# Fitting a helical minibinder to a phage tail terminator-like protein

How can a small protein grip a surface made of short nonpolar side chains, exposed backbone and positive charges? The site considered here, on a phage tail terminator-like protein from Pseudomonas, posed that problem. Nonpolar groups need close packing, while polar groups need partners to replace the water they lose.

Target sequence: MSELKVNAALVSAYLATGIIPQARTAFEGVTFEPKAGQTWARLTNLISYREKVGMASGDSSEVGGILQIDLRYPKGVGTGPMLADADTLMRLFDPPKALIYEGQKVKIRRVQRRAISVEDIWQTVSVDVYYWANIVQP

Starting binder, 72 residues: SREAMAELIEGELEAQKFFRENAELLRKEVIEASRRGPEALAEAMEDLGGLLTMARDNEANFRERAAKILAQ

Structure prediction before any mutation:
Amino acid sequence: MSELKVNAALVSAYLATGIIPQARTAFEGVTFEPKAGQTWARLTNLISYREKVGMASGDSSEVGGILQIDLRYPKGVGTGPMLADADTLMRLFDPPKALIYEGQKVKIRRVQRRAISVEDIWQTVSVDVYYWANIVQP
Amino acid sequence: SREAMAELIEGELEAQKFFRENAELLRKEVIEASRRGPEALAEAMEDLGGLLTMARDNEANFRERAAKILAQ
Repeated sequence: MSELKVNAALVSAYLATGIIPQARTAFEGVTFEPKAGQTWARLTNLISYREKVGMASGDSSEVGGILQIDLRYPKGVGTGPMLADADTLMRLFDPPKALIYEGQKVKIRRVQRRAISVEDIWQTVSVDVYYWANIVQP
Repeated sequence: SREAMAELIEGELEAQKFFRENAELLRKEVIEASRRGPEALAEAMEDLGGLLTMARDNEANFRERAAKILAQ
């Protein structure tokens, strides 16, 4: 349940950026069909670790991971617009940042842009948002 | 263009709700942190400051995008 709230905090912050609207964003486990010629995004939440916080709370755990934001653009139009959008995401998520969803706090550790890639009809820039959160285990 | 502006405004309304709700919660954390000491207060103030910066940058981005649509 706390991990669901961690994801909700990250997704809500992404949607708040307004870079790509929800209707053009592919979420995990949701069918999405991109339209040729139209920008779209894919969000993937990669949980990297869960560790007990032994000294401070005894029954809490630290979770860390990466919100991977893949921005997809029609290829062949140059890289200026896609790099500008990636820079905006990098600035908006630049630490220190704390996000809260239904009592669950998530903190951003760092933000990193990956190299541009081209496949088929799309060129893609990815922004990795590294996060951590303390969650309470039953 | 009308569709583009409507999409932008709808997104901005959702963004404003997100920032308002998070800022309220972080302000409460600043108050609670002031009771625990200066290090806790500094961390809570940093968290609040970061969110407020994010909100300001979001508004600037919205205004820039709205201006581009209106210039068409």

Each mutant was built from the best design so far, called the reference, and compared with it. All structures and effects on binding came from computation, and none was measured.

## The helical patch and the lysine pair

The first mutant combined A15T and F18W in binder helix 1 and was predicted to be very harmful. In the reference, binder A15 lay against target A16, and binder F18 covered target S12, A13, A16 and L99. The mutant had no reliable pose. Either larger side chain could have crowded this close fit.

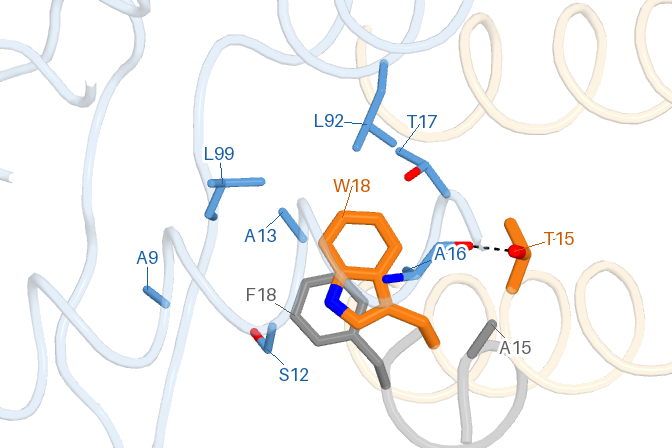
Binder edits F18W and A15T near target S12, A13, A16 and L99, with old side chains gray, new ones orange and target residues blue. Throughout, dashed lines are the polar contacts of just the one model drawn; the discussion ignores those that don't recur across predictions.

With D47N, in binder helix 2, computed binding fell sharply. The aspartate had rested on target A98 and formed salt bridges with target K105 and K107, whereas the mutant could not be placed with confidence. Asparagine is nearly the same size but neutral, which suggested that the negative charge mattered.

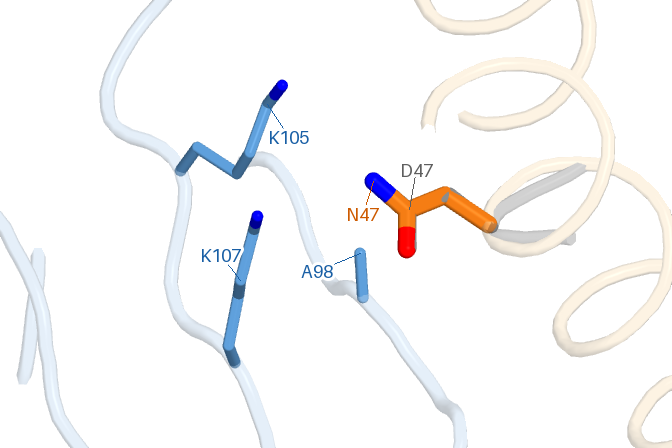
Binder D47N with target A98, K105 and K107.

The pair F18H and F19K was also predicted to do great harm. Both binder phenylalanines had touched target A16, and no dependable pose emerged without them. A polar ring and a charged chain probably made poor covers for a largely nonpolar patch, although their effects could not be separated.

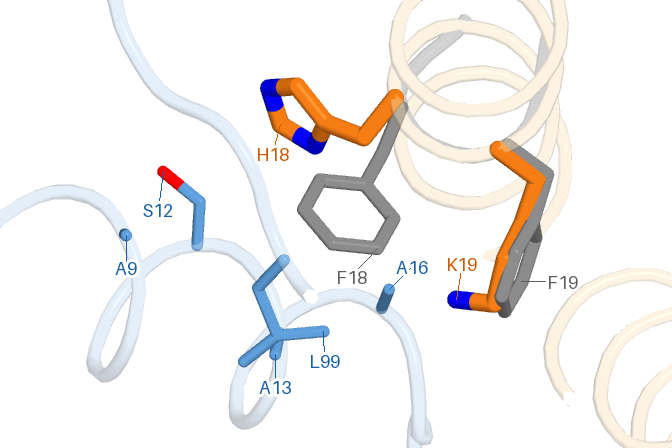
Binder F18H and F19K, laid onto the reference pose, near target S12, A13, A16 and L99.

A15I alone sent computed binding far down and left the pose uncertain. The binder's alanine had met target A16 with just a methyl group. Isoleucine branches close to the backbone, as did the earlier threonine, so this position may have had little room to spare.

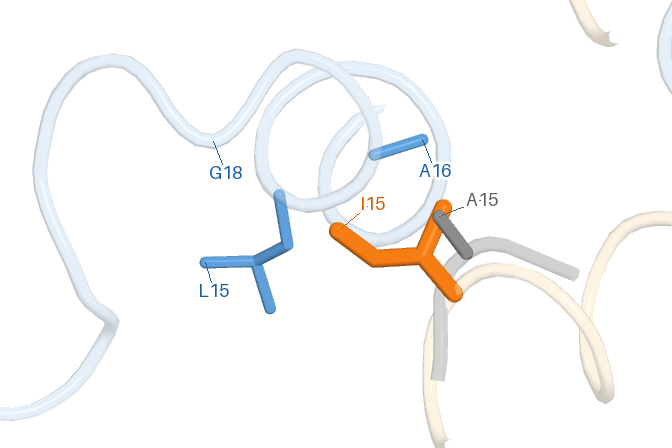
Binder A15I beside target L15, A16 and G18.

## The exposed backbone and neighbouring surfaces

A mutant carrying E46G and N58M was predicted to be strongly harmful. Binder E46 had packed against target P96, which glycine only grazed. Binder M58 lay against target A16, T17 and L92, but gave up the asparagine's hydrogen bond to the A16 backbone. That lost bond, or glycine's tendency to loosen a helix, may have outweighed the added packing.

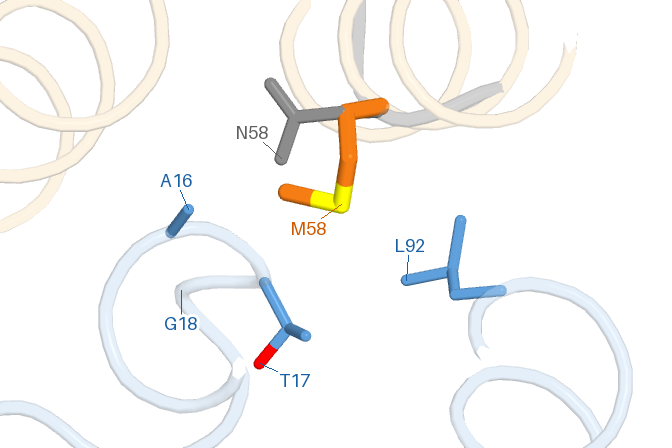
Binder N58M among target A16, T17, G18 and L92.

Computed binding dropped steeply with F18P. Proline kept none of the ring's contacts, and the binder shifted. Binder T53 and D57 reached target K97, and binder M54 reached target L99. However, binder E7 and E43 lost their salt bridges to target R24 and K107, and binder L25 left target I100. Besides uncovering the patch, proline may have distorted helix 1.

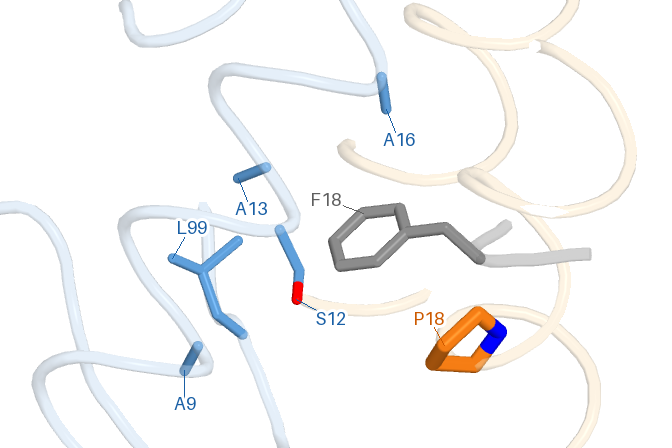
Binder F18P with target A9, S12, A13, A16 and L99.

Together, E46P and M54W were predicted to be severely harmful. The original binder residues had packed on target P96 and on target L92 and K97, respectively, but the mutant's placement was unreliable. A proline within helix 2 and a bulky indole in place of flexible methionine were both plausible causes.

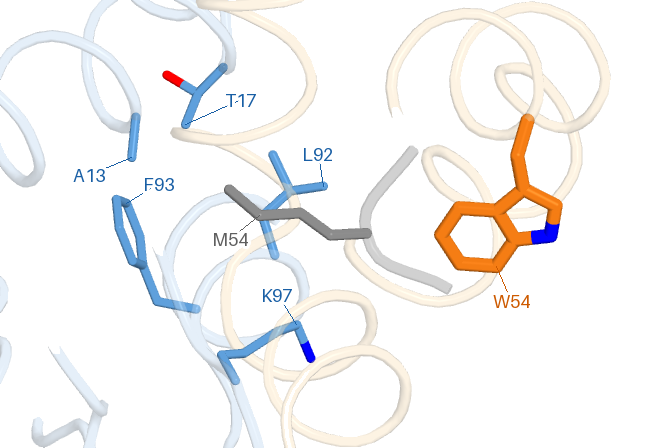
Binder M54W, laid onto the reference pose, among target A13, T17, L92, F93 and K97.

The double edit E7A and R65A brought a large fall in computed binding, again without a trustworthy pose. Binder E7 had touched target P21 and paired with target R24, while binder R65 had hydrogen-bonded to the backbone of target G18. Alanine could supply neither polar interaction, but the share of each edit was unresolved.

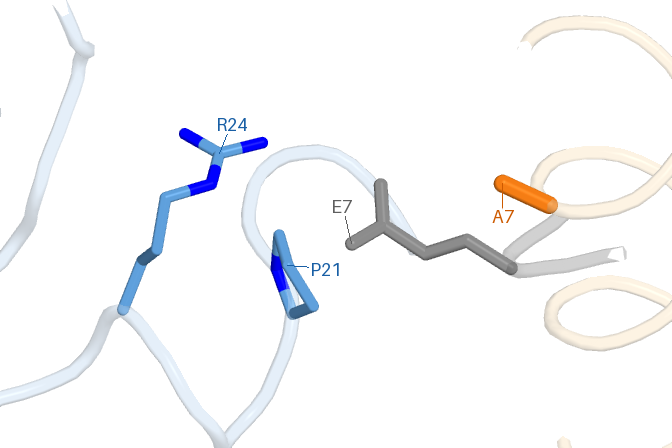
Binder E7A near target P21 and R24.

## The strand surface and the facing helices

D47W was predicted to be highly harmful. The binder's tryptophan spread over target A98, K105, V106, K107 and W132, but could not form the aspartate's salt bridges. Binder N61 gained a hydrogen bond to the target T17 backbone, while binder E7, F18 and L25 lost their hold on target R24, A16 and I100, respectively. A broader contact apparently did not replace a matched charge.

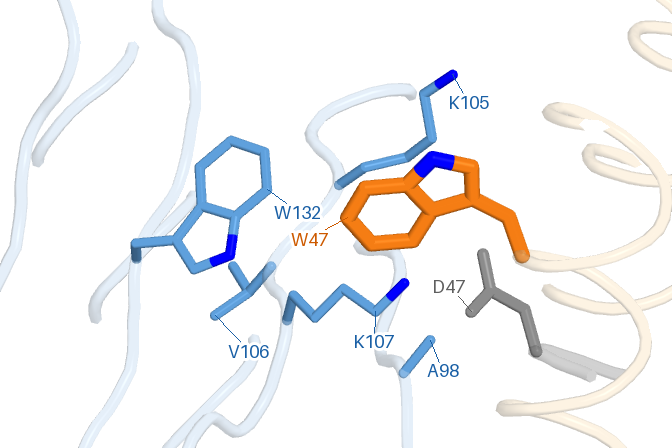
Binder D47W against target A98, K105, V106, K107 and W132.

When F18I was combined with N61H, computed binding went down heavily and the pose became doubtful. Isoleucine lacked the flat face of the binder's phenylalanine, and histidine put a ring where binder N61 had packed on target T88. Since position 18 changed too, the mutant said little about histidine itself.

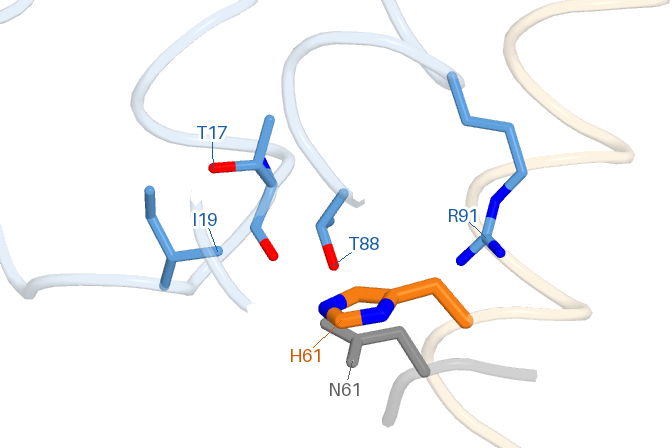
Binder N61H near target T17, I19, T88 and R91.

F18V on its own was predicted to be harmful, though less so than the other edits at this position. Valine made no lasting contact with the target. As with proline, binder T53 and D57 found target K97, and binder M54 found target L99. Meanwhile binder E7 parted from target P21 and R24, and binder F19 from target A16. Nonpolar character alone seemed insufficient without the ring's reach and shape.

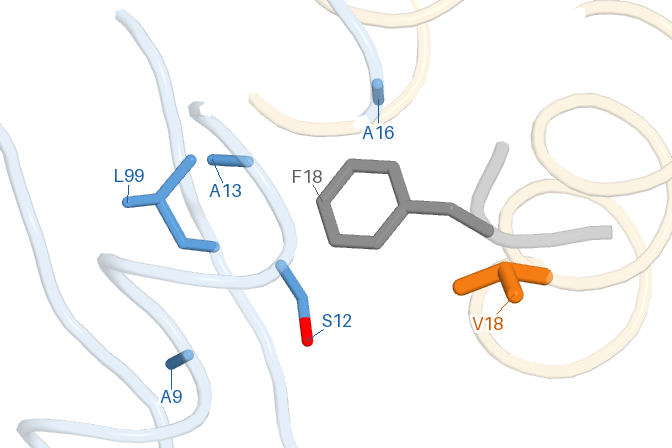
Binder F18V with target A9, S12, A13, A16 and L99.

## Helix 2 and its charged surroundings

Computed binding went down with M54F and D57N. Binder F54 kept the methionine's contacts with target L92 and K97 and added target A13, T17, F93 and L99. Binder R65 also gained a hydrogen bond to the target T17 backbone. Binder N57, like the aspartate, only brushed target R91 and L92. The contacts did not explain the decline, although removing a negative charge near R91 may have contributed.

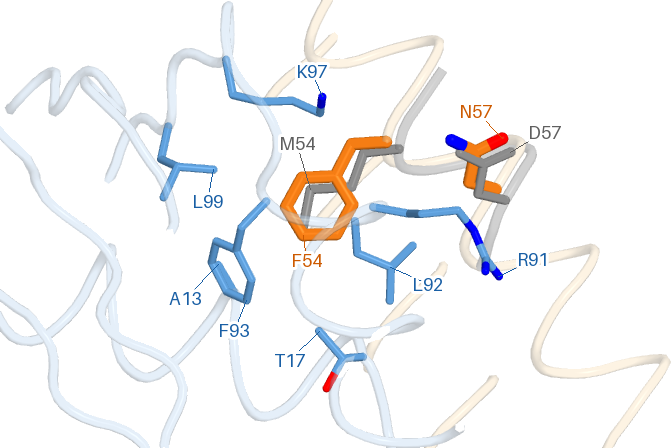
Binder M54F and D57N with target A13, T17, R91, L92, F93, K97 and L99.

The combination of E46R and D57E was predicted to be very helpful. Binder R46 packed on target P96 as the glutamate had. Binder E57, one carbon longer than aspartate, settled against target R91 and L92 and formed a salt bridge with R91. Elsewhere, binder E29 gained packing on target K105, and binder E7 lost its salt bridge to target R24. The longer reach at position 57 was an attractive explanation, but neither edit was tested alone. This mutant became the reference, and both edits were carried forward.

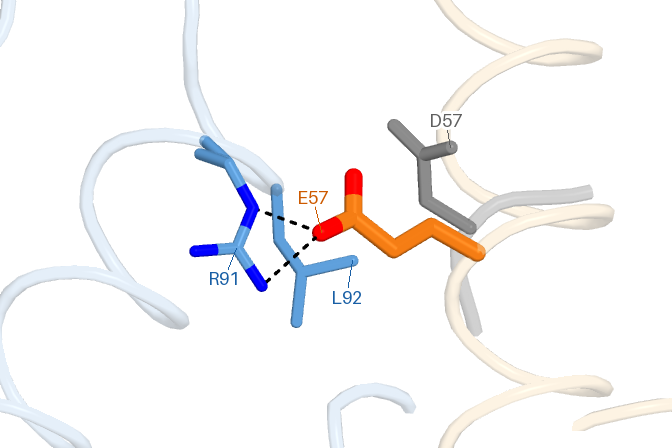
Binder D57E beside target R91 and L92.

In this new background, D47S lowered computed binding greatly. The aspartate's bridges to target K105 and K107 disappeared, and serine merely skimmed target P96 and K97 as the binder moved. Binder K17 paired with target E102, and binder F18 gained target L92 and L99, but binder E7, L26 and E29 lost packing on target P21, I100 and K105. Neutral replacements of small, similar and large size had now all fared poorly, supporting a need for charge at position 47.

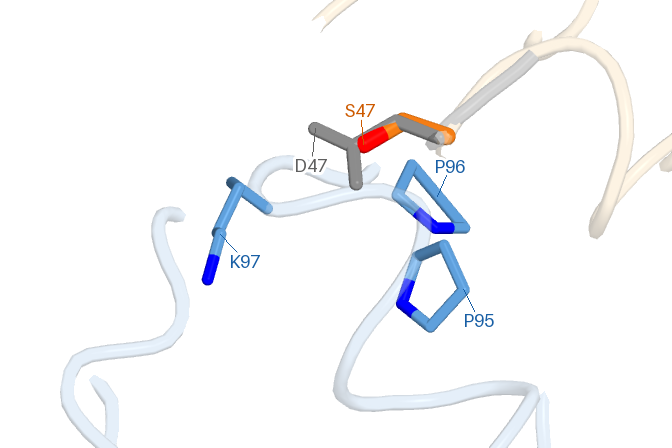
Binder D47S near target P95, P96 and K97, with the old binder laid onto the new pose.

T53E together with M54F was predicted to be very harmful. Binder T53 had made no regular contact, whereas E53 lay against target K97, and binder F54 added target T17, F93 and L99 to the methionine's partners. Binder L26 and D47 gained packing on target K105, and binder E57 bridged to target K97, but binder F18 lost target A16. The extra bulk may have disturbed the seating of helix 1, though the contacts gave no firm answer.

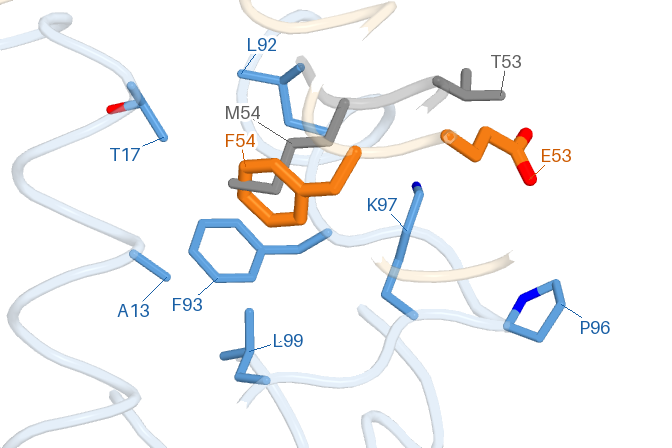
Binder M54F and T53E with target A13, T17, L92, F93, P96, K97 and L99.

## The rim and the helix-to-loop turn

With E7A alone, computed binding declined steeply. Binder E7 had packed on target P21 in the current reference, and alanine no longer did so. Because the salt bridge to target R24 was already absent, its loss could not be the cause. The visible change was too modest to explain so large an effect.

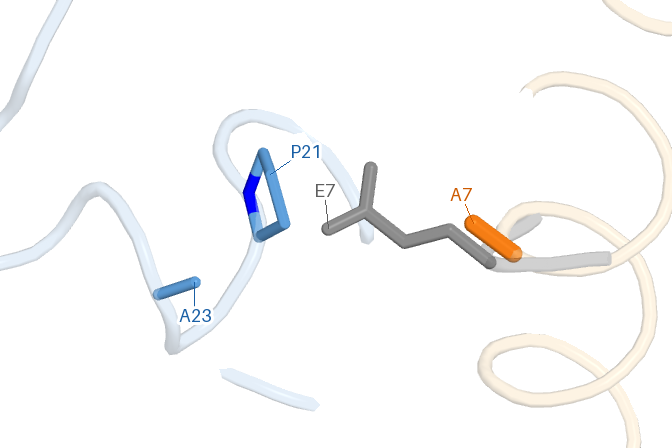
Binder E7A near target P21 and A23.

The mutant with M54F and A60R was predicted to be strongly harmful. Binder F54 retained target A13, L92 and K97 and added target T17. Binder A60 had stayed clear of the target, but arginine brought a positive charge close to target R91, making repulsion a likely cost. Every mutant containing M54F had lost ground, yet each carried another edit, so the phenylalanine's own effect remained unknown.

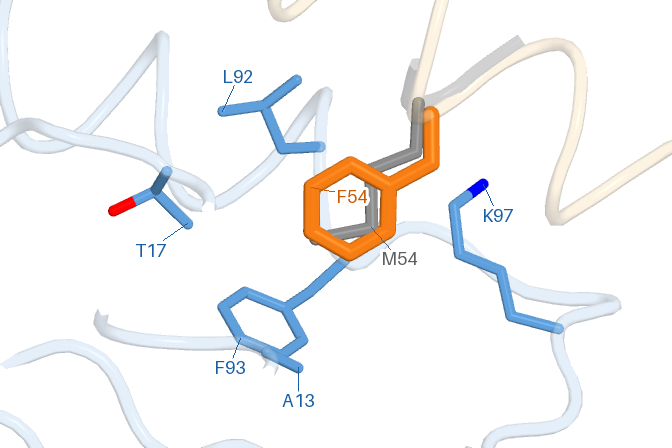
Binder M54F among target A13, T17, L92, F93 and K97.

F62Y raised computed binding. The binder's phenylalanine had made no consistent contact with the target. Tyrosine packed on target T17 and hydrogen-bonded to the backbone of target A16, while binder R65 gained a hydrogen bond to the T17 backbone. Carbonyl groups near the end of a helix often lack partners, and the added hydroxyl probably supplied one. The edit was kept.

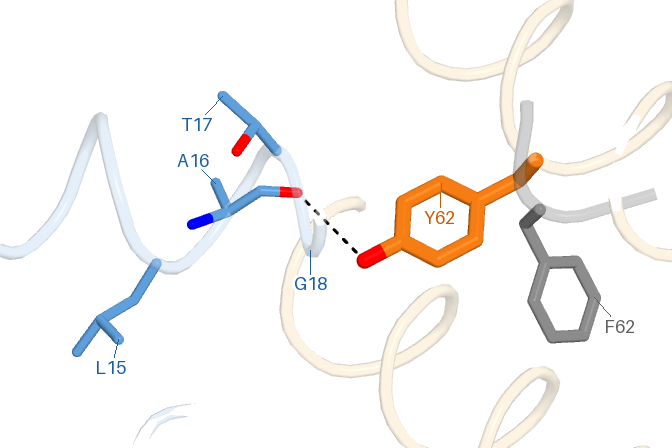
Binder F62Y beside target L15, A16, T17 and G18.

## The whole interface

The best design carried E46R, D57E and F62Y. Its computed binding was far above that of the starting binder, and its interface was predicted with confidence. Binder R46 and E57 were not among the steady contacts in this final model, so the basis of their joint benefit remained uncertain.

Final binder: SREAMAELIEGELEAQKFFRENAELLRKEVIEASRRGPEALAEAMRDLGGLLTMARENEANYRERAAKILAQ

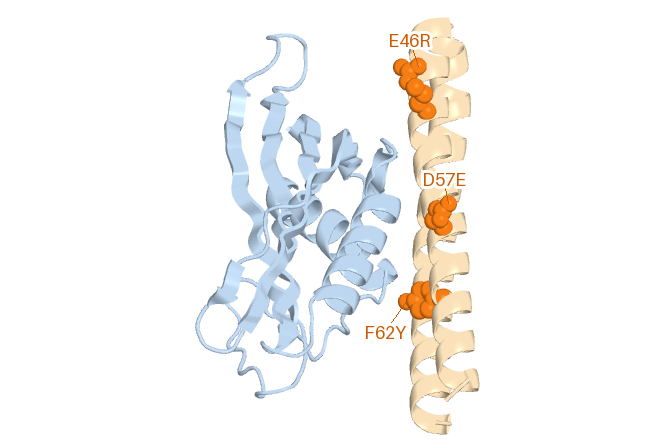
The final complex, with the target pale blue, the binder pale orange and side chains that differ from the start as orange spheres.

On binder helix 1, the predictions favored a small alanine at 15 and phenylalanine at 18 over the patch around target A16, with F19 alongside. They also favored keeping glutamate at 7. Binder N22, L25 and L26 met target I100, and binder E29 and E43 paired with target K105 and K107, although these binder positions were never varied.

On helix 2, the predictions favored aspartate at 47 between those target lysines, and arginine at 46 together with glutamate at 57. Methionine at 54 remained the best-supported choice against target L92, F93 and K97. The exposed target backbone from A16 to G18 was served by hydrogen-bond donors at binder N58, Y62 and R65, with the clearest evidence for the tyrosine.

The predictions argued against enlarging binder A15, replacing F18, trimming E7 or neutralizing D47. More tentatively, they discouraged proline or glycine within the helices and positive charge near target R91. Matched shape, charge and hydrogen bonding appeared to serve this site better than added bulk.